Reading a nanobody interface on an ArsR family regulator

The surface this nanobody (VHH) covers is a mixed patch of helices, strands and loops, where hydrophobic side chains lie among charged ones and exposed backbone. It belongs to an ArsR family transcriptional regulator from Planctomycetota, and the sequence shown may be just one domain of that protein.

Target: MTGDSQAGFCARLLRVLADHTRLRVVRMLLDGERRAGEIGRRLGIEKTLLSHHLRVLREAGVVVGRRVGKSVVYSLAPAMRTTAQRAAIDLGCCRLQFDQDGTPAGTSAAKREGTAQ

Starting nanobody: QVQLQESGGGLVQAGGSLRLSCAVSGSNYYPIQMDWYRQAPGKQRELVASLLPTGYTKYADSVKGRFTITRDNAKNTVYLQMNSLKPEDTAVYYCHALVTSRGSPVDYREYWGQGTQVTVSS

The two are predicted to dock like this:
């Protein structure tokens, strides 16, 4: 693989994540594994459409599924997790950080600057 | 049953190189993602390199530019080429595989190798 091939694969991962439904799935799974049925209920989408999005995420290597009884439980693929930060996924080329629940306001990070010289 | 068979560890001087191998064997399963992890004494196991299902590779920041993960699909074997080794790379290195079964592609299993010691002396 050349360096151009790695950039192409990274762009493909970003295109997979550039979807409203798939981002919501990933955000939910940052908090832990969930059954497919629960994901569908929380997102308010049909089983068939959810299955499509989960397949796209699975084939891209973003999520993995595990059968438990008659259900499939989904989680983020181990390679996508970071060890340092909750609410982030590591794409290798970049890291996507999601806003945390229970929030700070959107301005929270900026107000503790010191002057350094 | 899937088995991961690691080889290639050993003692090497700082600045040297080693190539680790991980052969995947077994029936009724296909590997979809292969990883190398390492664990130094007293530390948590950390991801070193991954080969994702799309062919994309990822590396821990501490090894970028020095380590390369590759795959030989004909031999169903994954390699970790480790160059410019440092004493800080001393650890047990583990091969890790995510696989699916022939009959259930949504259902993955994880398998780990036994580990191979890499010791880098200064």
């Amino acid at each position: 693989m050349t360096g151009d091939s790695q950039a192409g694969f990274c762009a493909r991962l970003l295109r997979v994540l550039a979807d409203h439904t798939r981002l919501r799935v990933v955000r939910m799974l940052l908090d832990g594994e969930r059954r497919a049925g629960e994901i569908g209920r929380r997102l308010g989408i049909e089983k068939t459409l959810l299955s499509h999005h989960l397949r796209v995420l699975r084939e891209a290597g973003v999520v993995v599924g595990r059968r438990v009884g008659k259900s499939v439980v989904y989680s983020l693929a181990p390679a996508m997790r970071t060890t340092a930060q909750r609410a982030a996924i590591d794409l290798g080329c970049c890291r996507l950080q999601f806003d945390q629940d229970g929030t700070p306001a959107g301005t929270s990070a900026a107000k503790r600057e010191g002057t350094a010289q | 049953q899937v088995q991961l068979q690691e080889s290639g560890g050993g003692l090497v001087q700082a600045g040297g190189s080693l190539r680790l191998s991980c052969a995947v064997s077994g029936s009724n399963y296909y590997p979809i993602q292969m990883d190398w992890y390492r664990q130094a004494p007293g530390k948590q196991r950390e991801l070193v390199a991954s080969l994702l299902p799309t062919g994309y590779t990822k590396y821990a920041d501490s090894v970028k530019g020095r380590f390369t993960i590759t795959r030989d699909n004909a031999k169903n074997t994954v390699y970790l080429q480790m160059n410019s080794l440092k004493p800080e790379d001393t650890a047990v290195y583990y091969c890790h595989a995510l696989v699916t079964s022939r009959g259930s592609p949504v259902d993955y299993r994880e398998y780990w190798g036994q580990g191979t010691q890499v010791t880098v002396s200064s």

Every structure and binding outcome here comes from computer prediction, not from measurement. Residues are numbered sequentially along each chain, with no antibody numbering scheme.

At the start, the binder's CDR2 lies against the target's Q6, F9 and L13 and reaches M80, D90 and G92. CDR3 runs along the target strand from V64 to R67 and also meets its R58 and P78. Each variant is built on the working design, meaning the best so far, and is compared with it.

1. Q: What does K58N, in CDR2, do to the starting design? A: Predicted binding is much weaker. The binder's K58 forms a salt bridge with the target's D90, rests against D90 and G92, and hydrogen bonds to the backbone of A79 and D90. With asparagine, the complex cannot be placed reliably. A shorter, neutral side chain cannot keep the salt bridge, which may matter in this particular setting. The starting design stays.

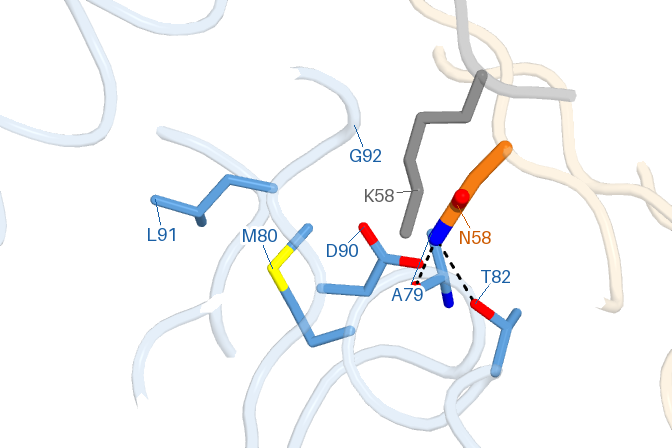
K58N near the target's A79, D90 and G92, with the old side chain in gray, the new one in orange and target residues in blue. Only one of the repeated predictions is pictured each time, with dashes for its possible hydrogen bonds; the discussion ignores those that don't recur across predictions.

2. Q: How does Y108E, in CDR3, fare? A: Predicted binding is about the same. The tyrosine lies along the target's V64, G65 and R66, with a backbone-to-backbone hydrogen bond to G65. Glutamate keeps that bond and trades the ring's packing for a salt bridge with the target's R58. Small shifts elsewhere include the binder's L98 reaching the target's V64. Gains and losses seem to cancel, and the mutation is not kept.

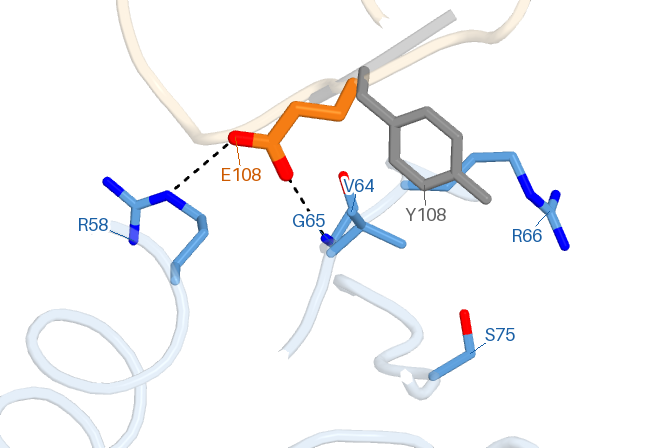
Y108E beside the target's R58, V64, G65 and R66.

3. Q: What follows from Q33E, in CDR1? A: Predicted binding is stronger. The glutamine only grazes the target's A77 and A79, whereas glutamate settles against P78 and A79 and hydrogen bonds to the A79 backbone. The binder's S50 also gains contact with A79, and its Y56 with L91. A carboxylate is a good acceptor for a backbone NH, so it plausibly anchors this part of the interface. Q33E enters the working design.

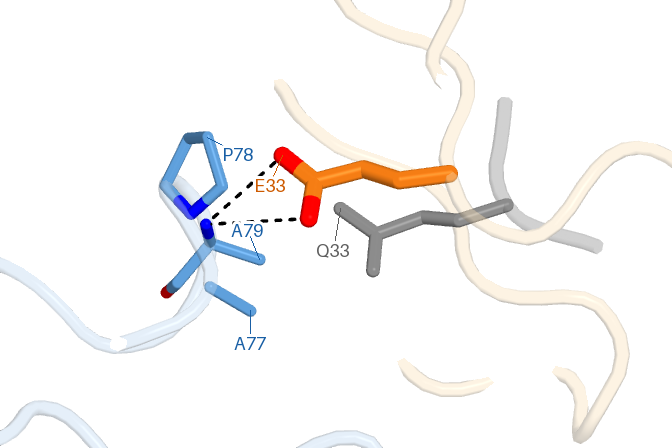
Q33E next to the target's A77, P78 and A79.

4. Q: What happens with Y56L, in CDR2? A: The variant leaves predicted binding essentially unchanged. In the working design, the tyrosine touches the target's F9 and L91 and hydrogen bonds to the G92 backbone. Leucine keeps F9 and finds C10, but gives up the rest, and the binder's S50 leaves A79. This suggests that hydrophobic contact around F9 can compensate for losing the hydrogen bond. Tyrosine is retained.

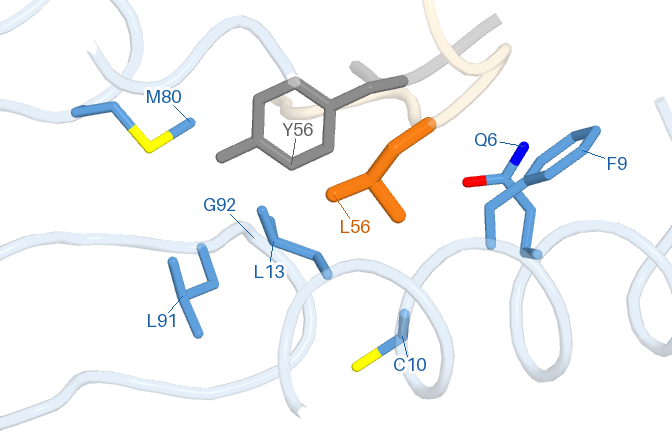
Y56L among the target's F9, C10, L91 and G92.

5. Q: And L52Y, also in CDR2? A: Here predicted binding is far weaker. The leucine only brushes the target's A79 and M80, yet tyrosine leaves the complex without a dependable arrangement. Light contact need not mean spare room, and the larger, more rigid ring may crowd the target or the binder's own loop. L52 stays.

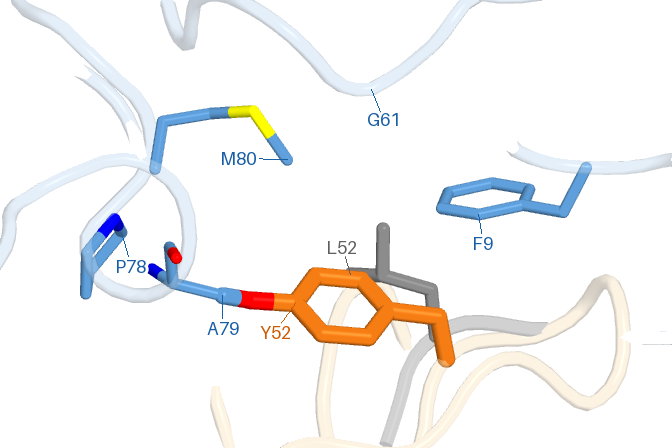
L52Y near the target's A79 and M80.

6. Q: What does Y108K do in CDR3? A: It makes predicted binding much weaker. The tyrosine lines the target strand from V64 to R66, and with lysine no trustworthy binding position emerges. Glutamate was tolerated here, so loss of the ring is unlikely to be the whole explanation. More probably, a positive charge is unwelcome near the target's R58 and R66. The mutation is dropped.

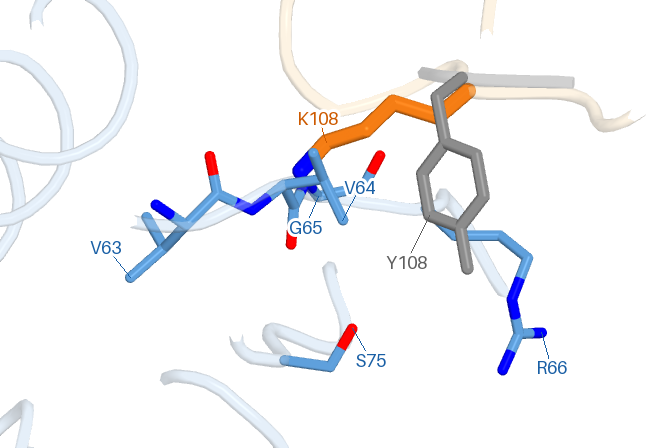
Y108K, laid onto the earlier design's pose, by the target's V64, G65 and R66.

7. Q: How does D35E+S104P, spanning CDR1 and CDR3, compare? A: Predicted binding is far weaker with the pair. The binder's D35 just skims the target's P78, as its S104 does R67, and the variant has no reliable docked form. Glutamate adds length and proline restricts the backbone, so either could disturb the binder's shape. These faint contacts do not explain the result, and neither mutation is kept.

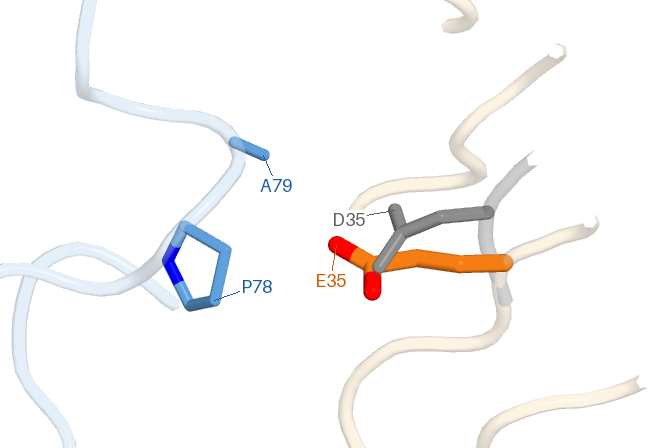
D35E, from the D35E+S104P variant, near the target's P78 and A79.

8. Q: What comes of Y56F+V106L, in CDR2 and CDR3? A: Predicted binding is weaker. Phenylalanine still meets the target's F9 and L91 and touches G92, but lacks the hydroxyl for the hydrogen bond to G92. Leucine at 106 stays against the target's R58, while its backbone hydrogen bond moves from R66 to R67. Either the lost bond or the shift along the strand could be responsible. The working design is unchanged.

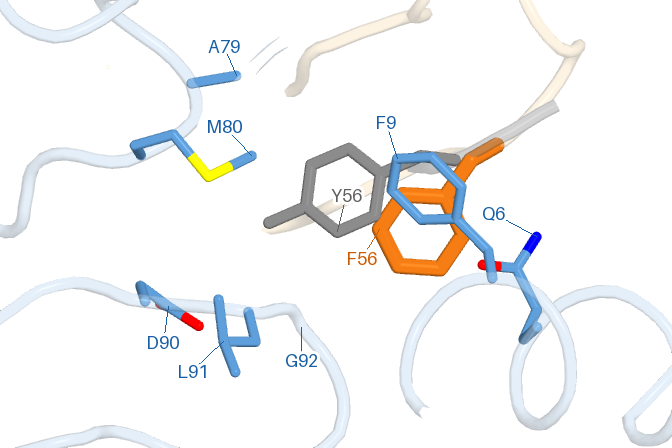
Y56F, from the Y56F+V106L variant, beside the target's F9, L91 and G92.

9. Q: What about Y56R+Y108T, in the same loops? A: This combination gives much weaker predicted binding. One tyrosine ordinarily covers the target's F9 and L91, the other its V64 to R66, and replacing both leaves the binding geometry uncertain. Arginine brings charge to a hydrophobic patch, while threonine offers the strand much less surface. Their effects cannot be separated here, and both tyrosines remain.

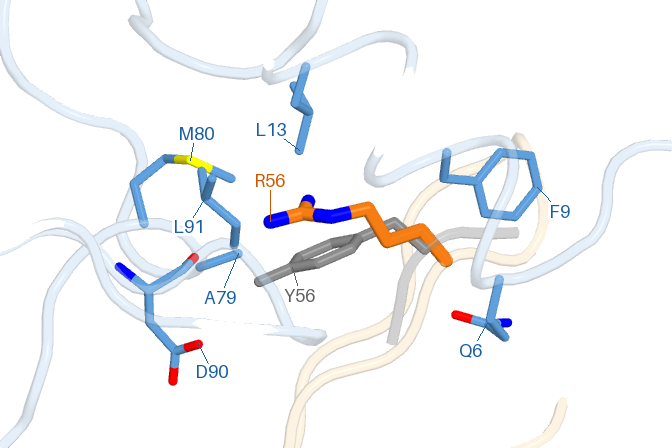
Y56R, from the Y56R+Y108T variant, near the target's F9, L13 and L91.

10. Q: How does D107T, in CDR3, perform? A: Predicted binding comes out weaker. Aspartate lies against the target's R67 and hydrogen bonds to its backbone. Threonine touches G65, R66, R67 and V72 but loses that bond, and elsewhere the binder's K58 regains a salt bridge with D90 that the working design lacks. The broader contact apparently does not make up for losing a well-placed, negatively charged acceptor beside arginines. D107 stays.

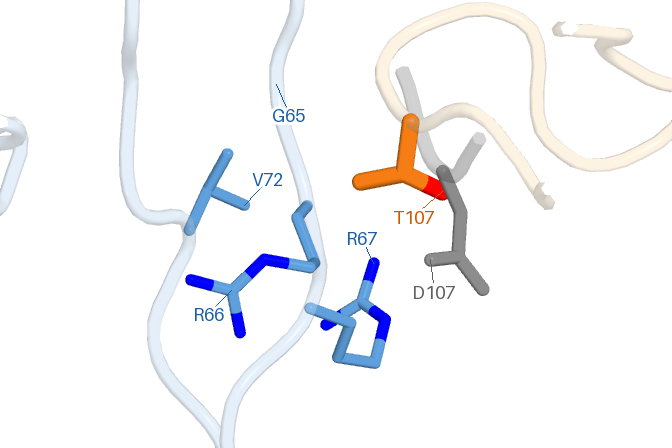
D107T against the target's G65, R66, R67 and V72.

11. Q: What is the effect of Y56I, in CDR2? A: Isoleucine yields weaker predicted binding. It touches the target's F9 and L13, giving up the tyrosine's contact with L91 and hydrogen bond to G92, although the binder's K58 again pairs with D90. Leucine gave up the same contacts without a penalty, so shape may be the difference: isoleucine branches close to the backbone and may fit less comfortably. It is not adopted.

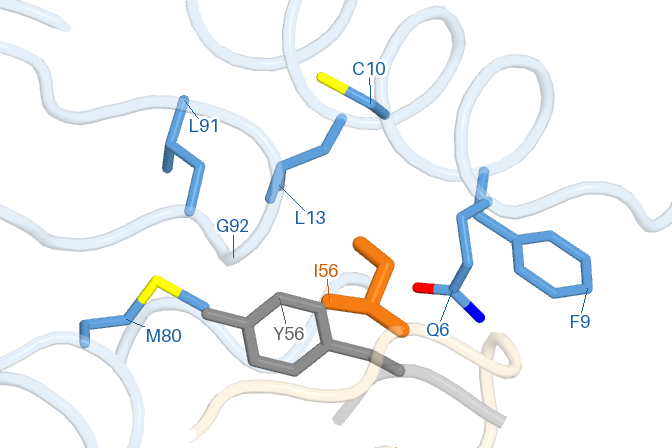
Y56I among the target's F9, L13, L91 and G92.

12. Q: Where does D107V, in CDR3, lead? A: To much weaker predicted binding. Valine has no side-chain atom that can replace the aspartate's hydrogen bond to the target's R67 backbone, and the complex cannot be modelled with confidence. Threonine has a similar shape but keeps a hydroxyl, and it costs less. Together they suggest that this position needs polarity, with aspartate the best of those tried, so it is retained.

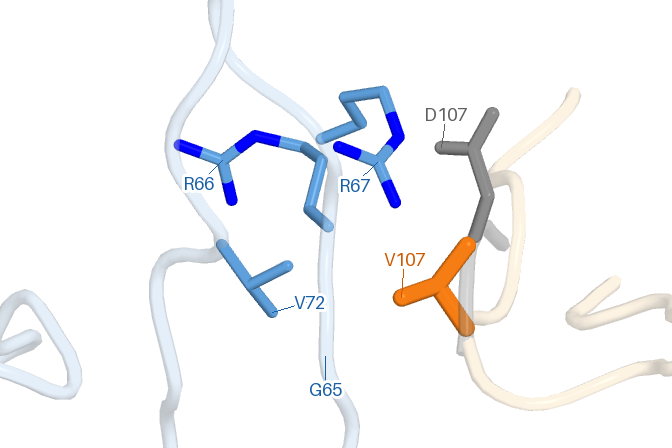
D107V by the target's G65, R66, R67 and V72.

13. Q: What happens when CDR2 takes Y56F+K58N? A: Predicted binding is much stronger. Phenylalanine loses the hydrogen bond to the target's G92 but extends its contact from F9 and L91 to L13 and M80. The lysine, by now hydrogen bonded to the backbone of the target's A79 and R81, gives way to an asparagine that bonds to the backbone of A79 and D90 and to T82. The binder's L47 and L52 also settle against P78 and A79, respectively, and its framework K64 forms a salt bridge with D90. Each mutation has appeared in a variant with weaker predicted binding, K58N before Q33E was present and Y56F alongside V106L. Context evidently matters, and neither can take the credit alone. Both join the working design.

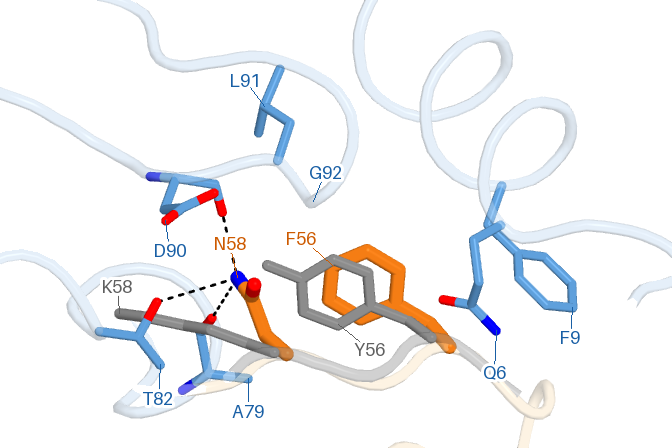
Y56F+K58N with the target's F9, A79, T82, D90 and L91.

14. Q: What does I32K, in CDR1, bring? A: It brings stronger predicted binding. The isoleucine scarcely reaches the target's V64, and lysine makes no consistent contact with the target. Meanwhile the binder's Y108 loses the target's R66 and gains its R58. An indirect effect on the loops is possible, but the contacts do not establish a cause. I32K is carried forward.

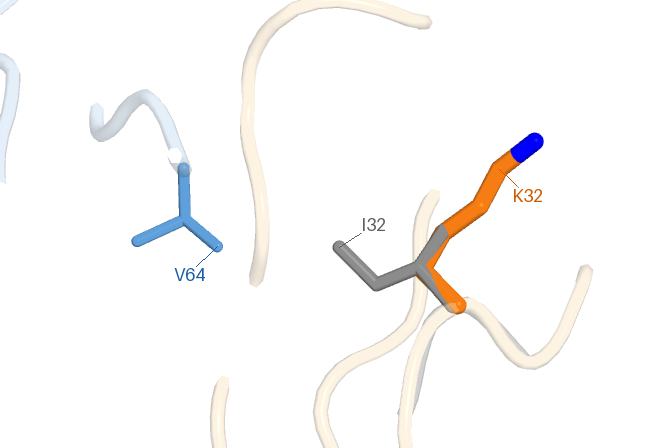
I32K near the target's V64.

15. Q: How does G103S, in CDR3, turn out? A: Predicted binding holds about level. Neither glycine nor serine has lasting contact with the target, and the only gain is a touch between the binder's T54 and the target's F9. A small side chain away from the interface seems to matter little. Glycine stays.

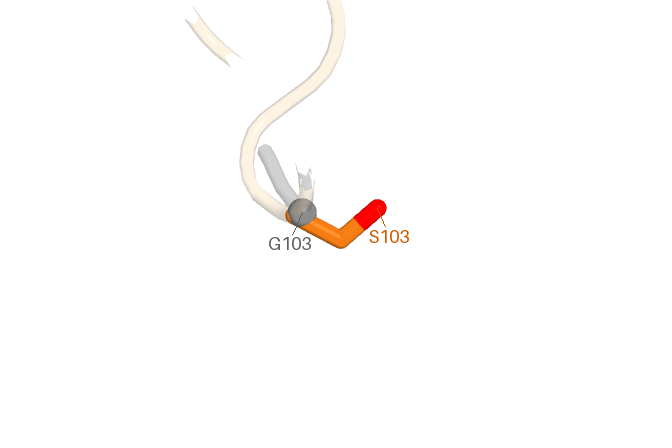
G103S, with no target residue close enough to be drawn.

16. Q: What results from L52F+Y108F, in CDR2 and CDR3? A: Predicted binding is far weaker. In the working design, L52 rests on the target's A79, while Y108 meets its R58, V64 and G65. The variant has no convincing bound arrangement. The earlier L52Y result makes a ring at 52 the natural suspect, but losing the hydroxyl at 108 could also contribute. Neither mutation is taken up.

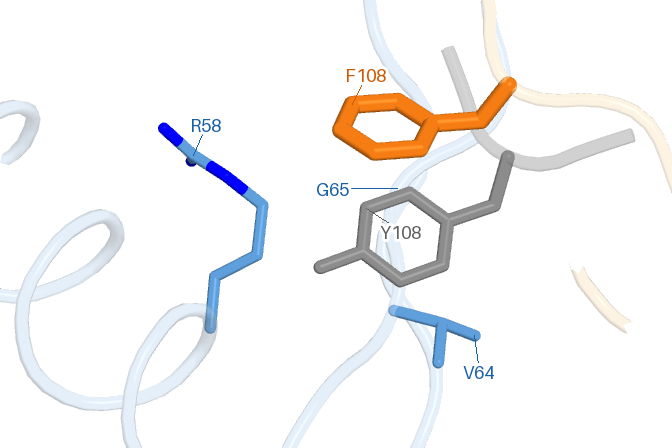
Y108F, from the L52F+Y108F variant laid onto the earlier design's pose, beside the target's R58, V64 and G65.

17. Q: What does F56R do in CDR2? A: Arginine makes predicted binding much weaker. The phenylalanine nestles among the target's F9, L13, M80 and L91, and replacing it leaves no well-defined complex. These nonpolar side chains offer little to stabilize a charged group, which probably accounts for the loss and may have contributed to the Y56R+Y108T result. F56 stays.

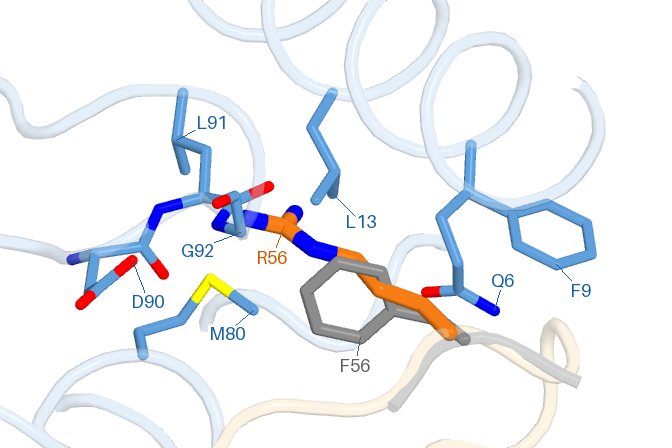
F56R, laid onto the earlier design's pose, among the target's F9, L13, M80 and L91.

The best design overall carries I32K+Q33E+Y56F+K58N. Its predicted binding is much stronger than that of the starting design, and its interface is modelled with confidence.

Final nanobody: QVQLQESGGGLVQAGGSLRLSCAVSGSNYYPKEMDWYRQAPGKQRELVASLLPTGFTNYADSVKGRFTITRDNAKNTVYLQMNSLKPEDTAVYYCHALVTSRGSPVDYREYWGQGTQVTVSS

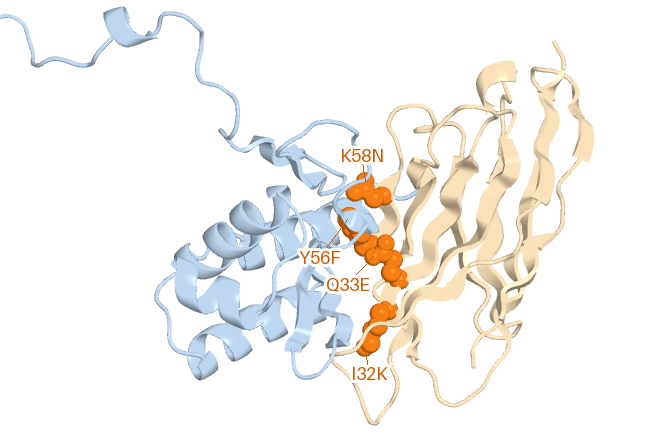
The whole final complex, with the target in pale blue, the binder in pale orange and the side chains that differ from the start as orange spheres.

What does this target want from a binder? The predictions favor a hydrophobic side chain at binder position 56, facing the target's F9, L13, M80 and L91. Phenylalanine does best when paired with asparagine at 58, which hydrogen bonds to the target's A79, T82 and D90, although asparagine alone fares badly in the starting design. They also favor glutamate at 33 for the target's A79 backbone, leucine at 52 beside it, and lysine at 32 for reasons that remain unclear.

Along the target's arginine-rich strand, the predictions favor aspartate at binder position 107 and a residue at 108 that preserves the backbone bond to G65. Tyrosine serves there, and glutamate does about as well in the starting design. They argue against positive charge at 56 or 108, isoleucine at 56, an aromatic ring at 52, and exchanging the aspartate at 107 for threonine or, especially, valine.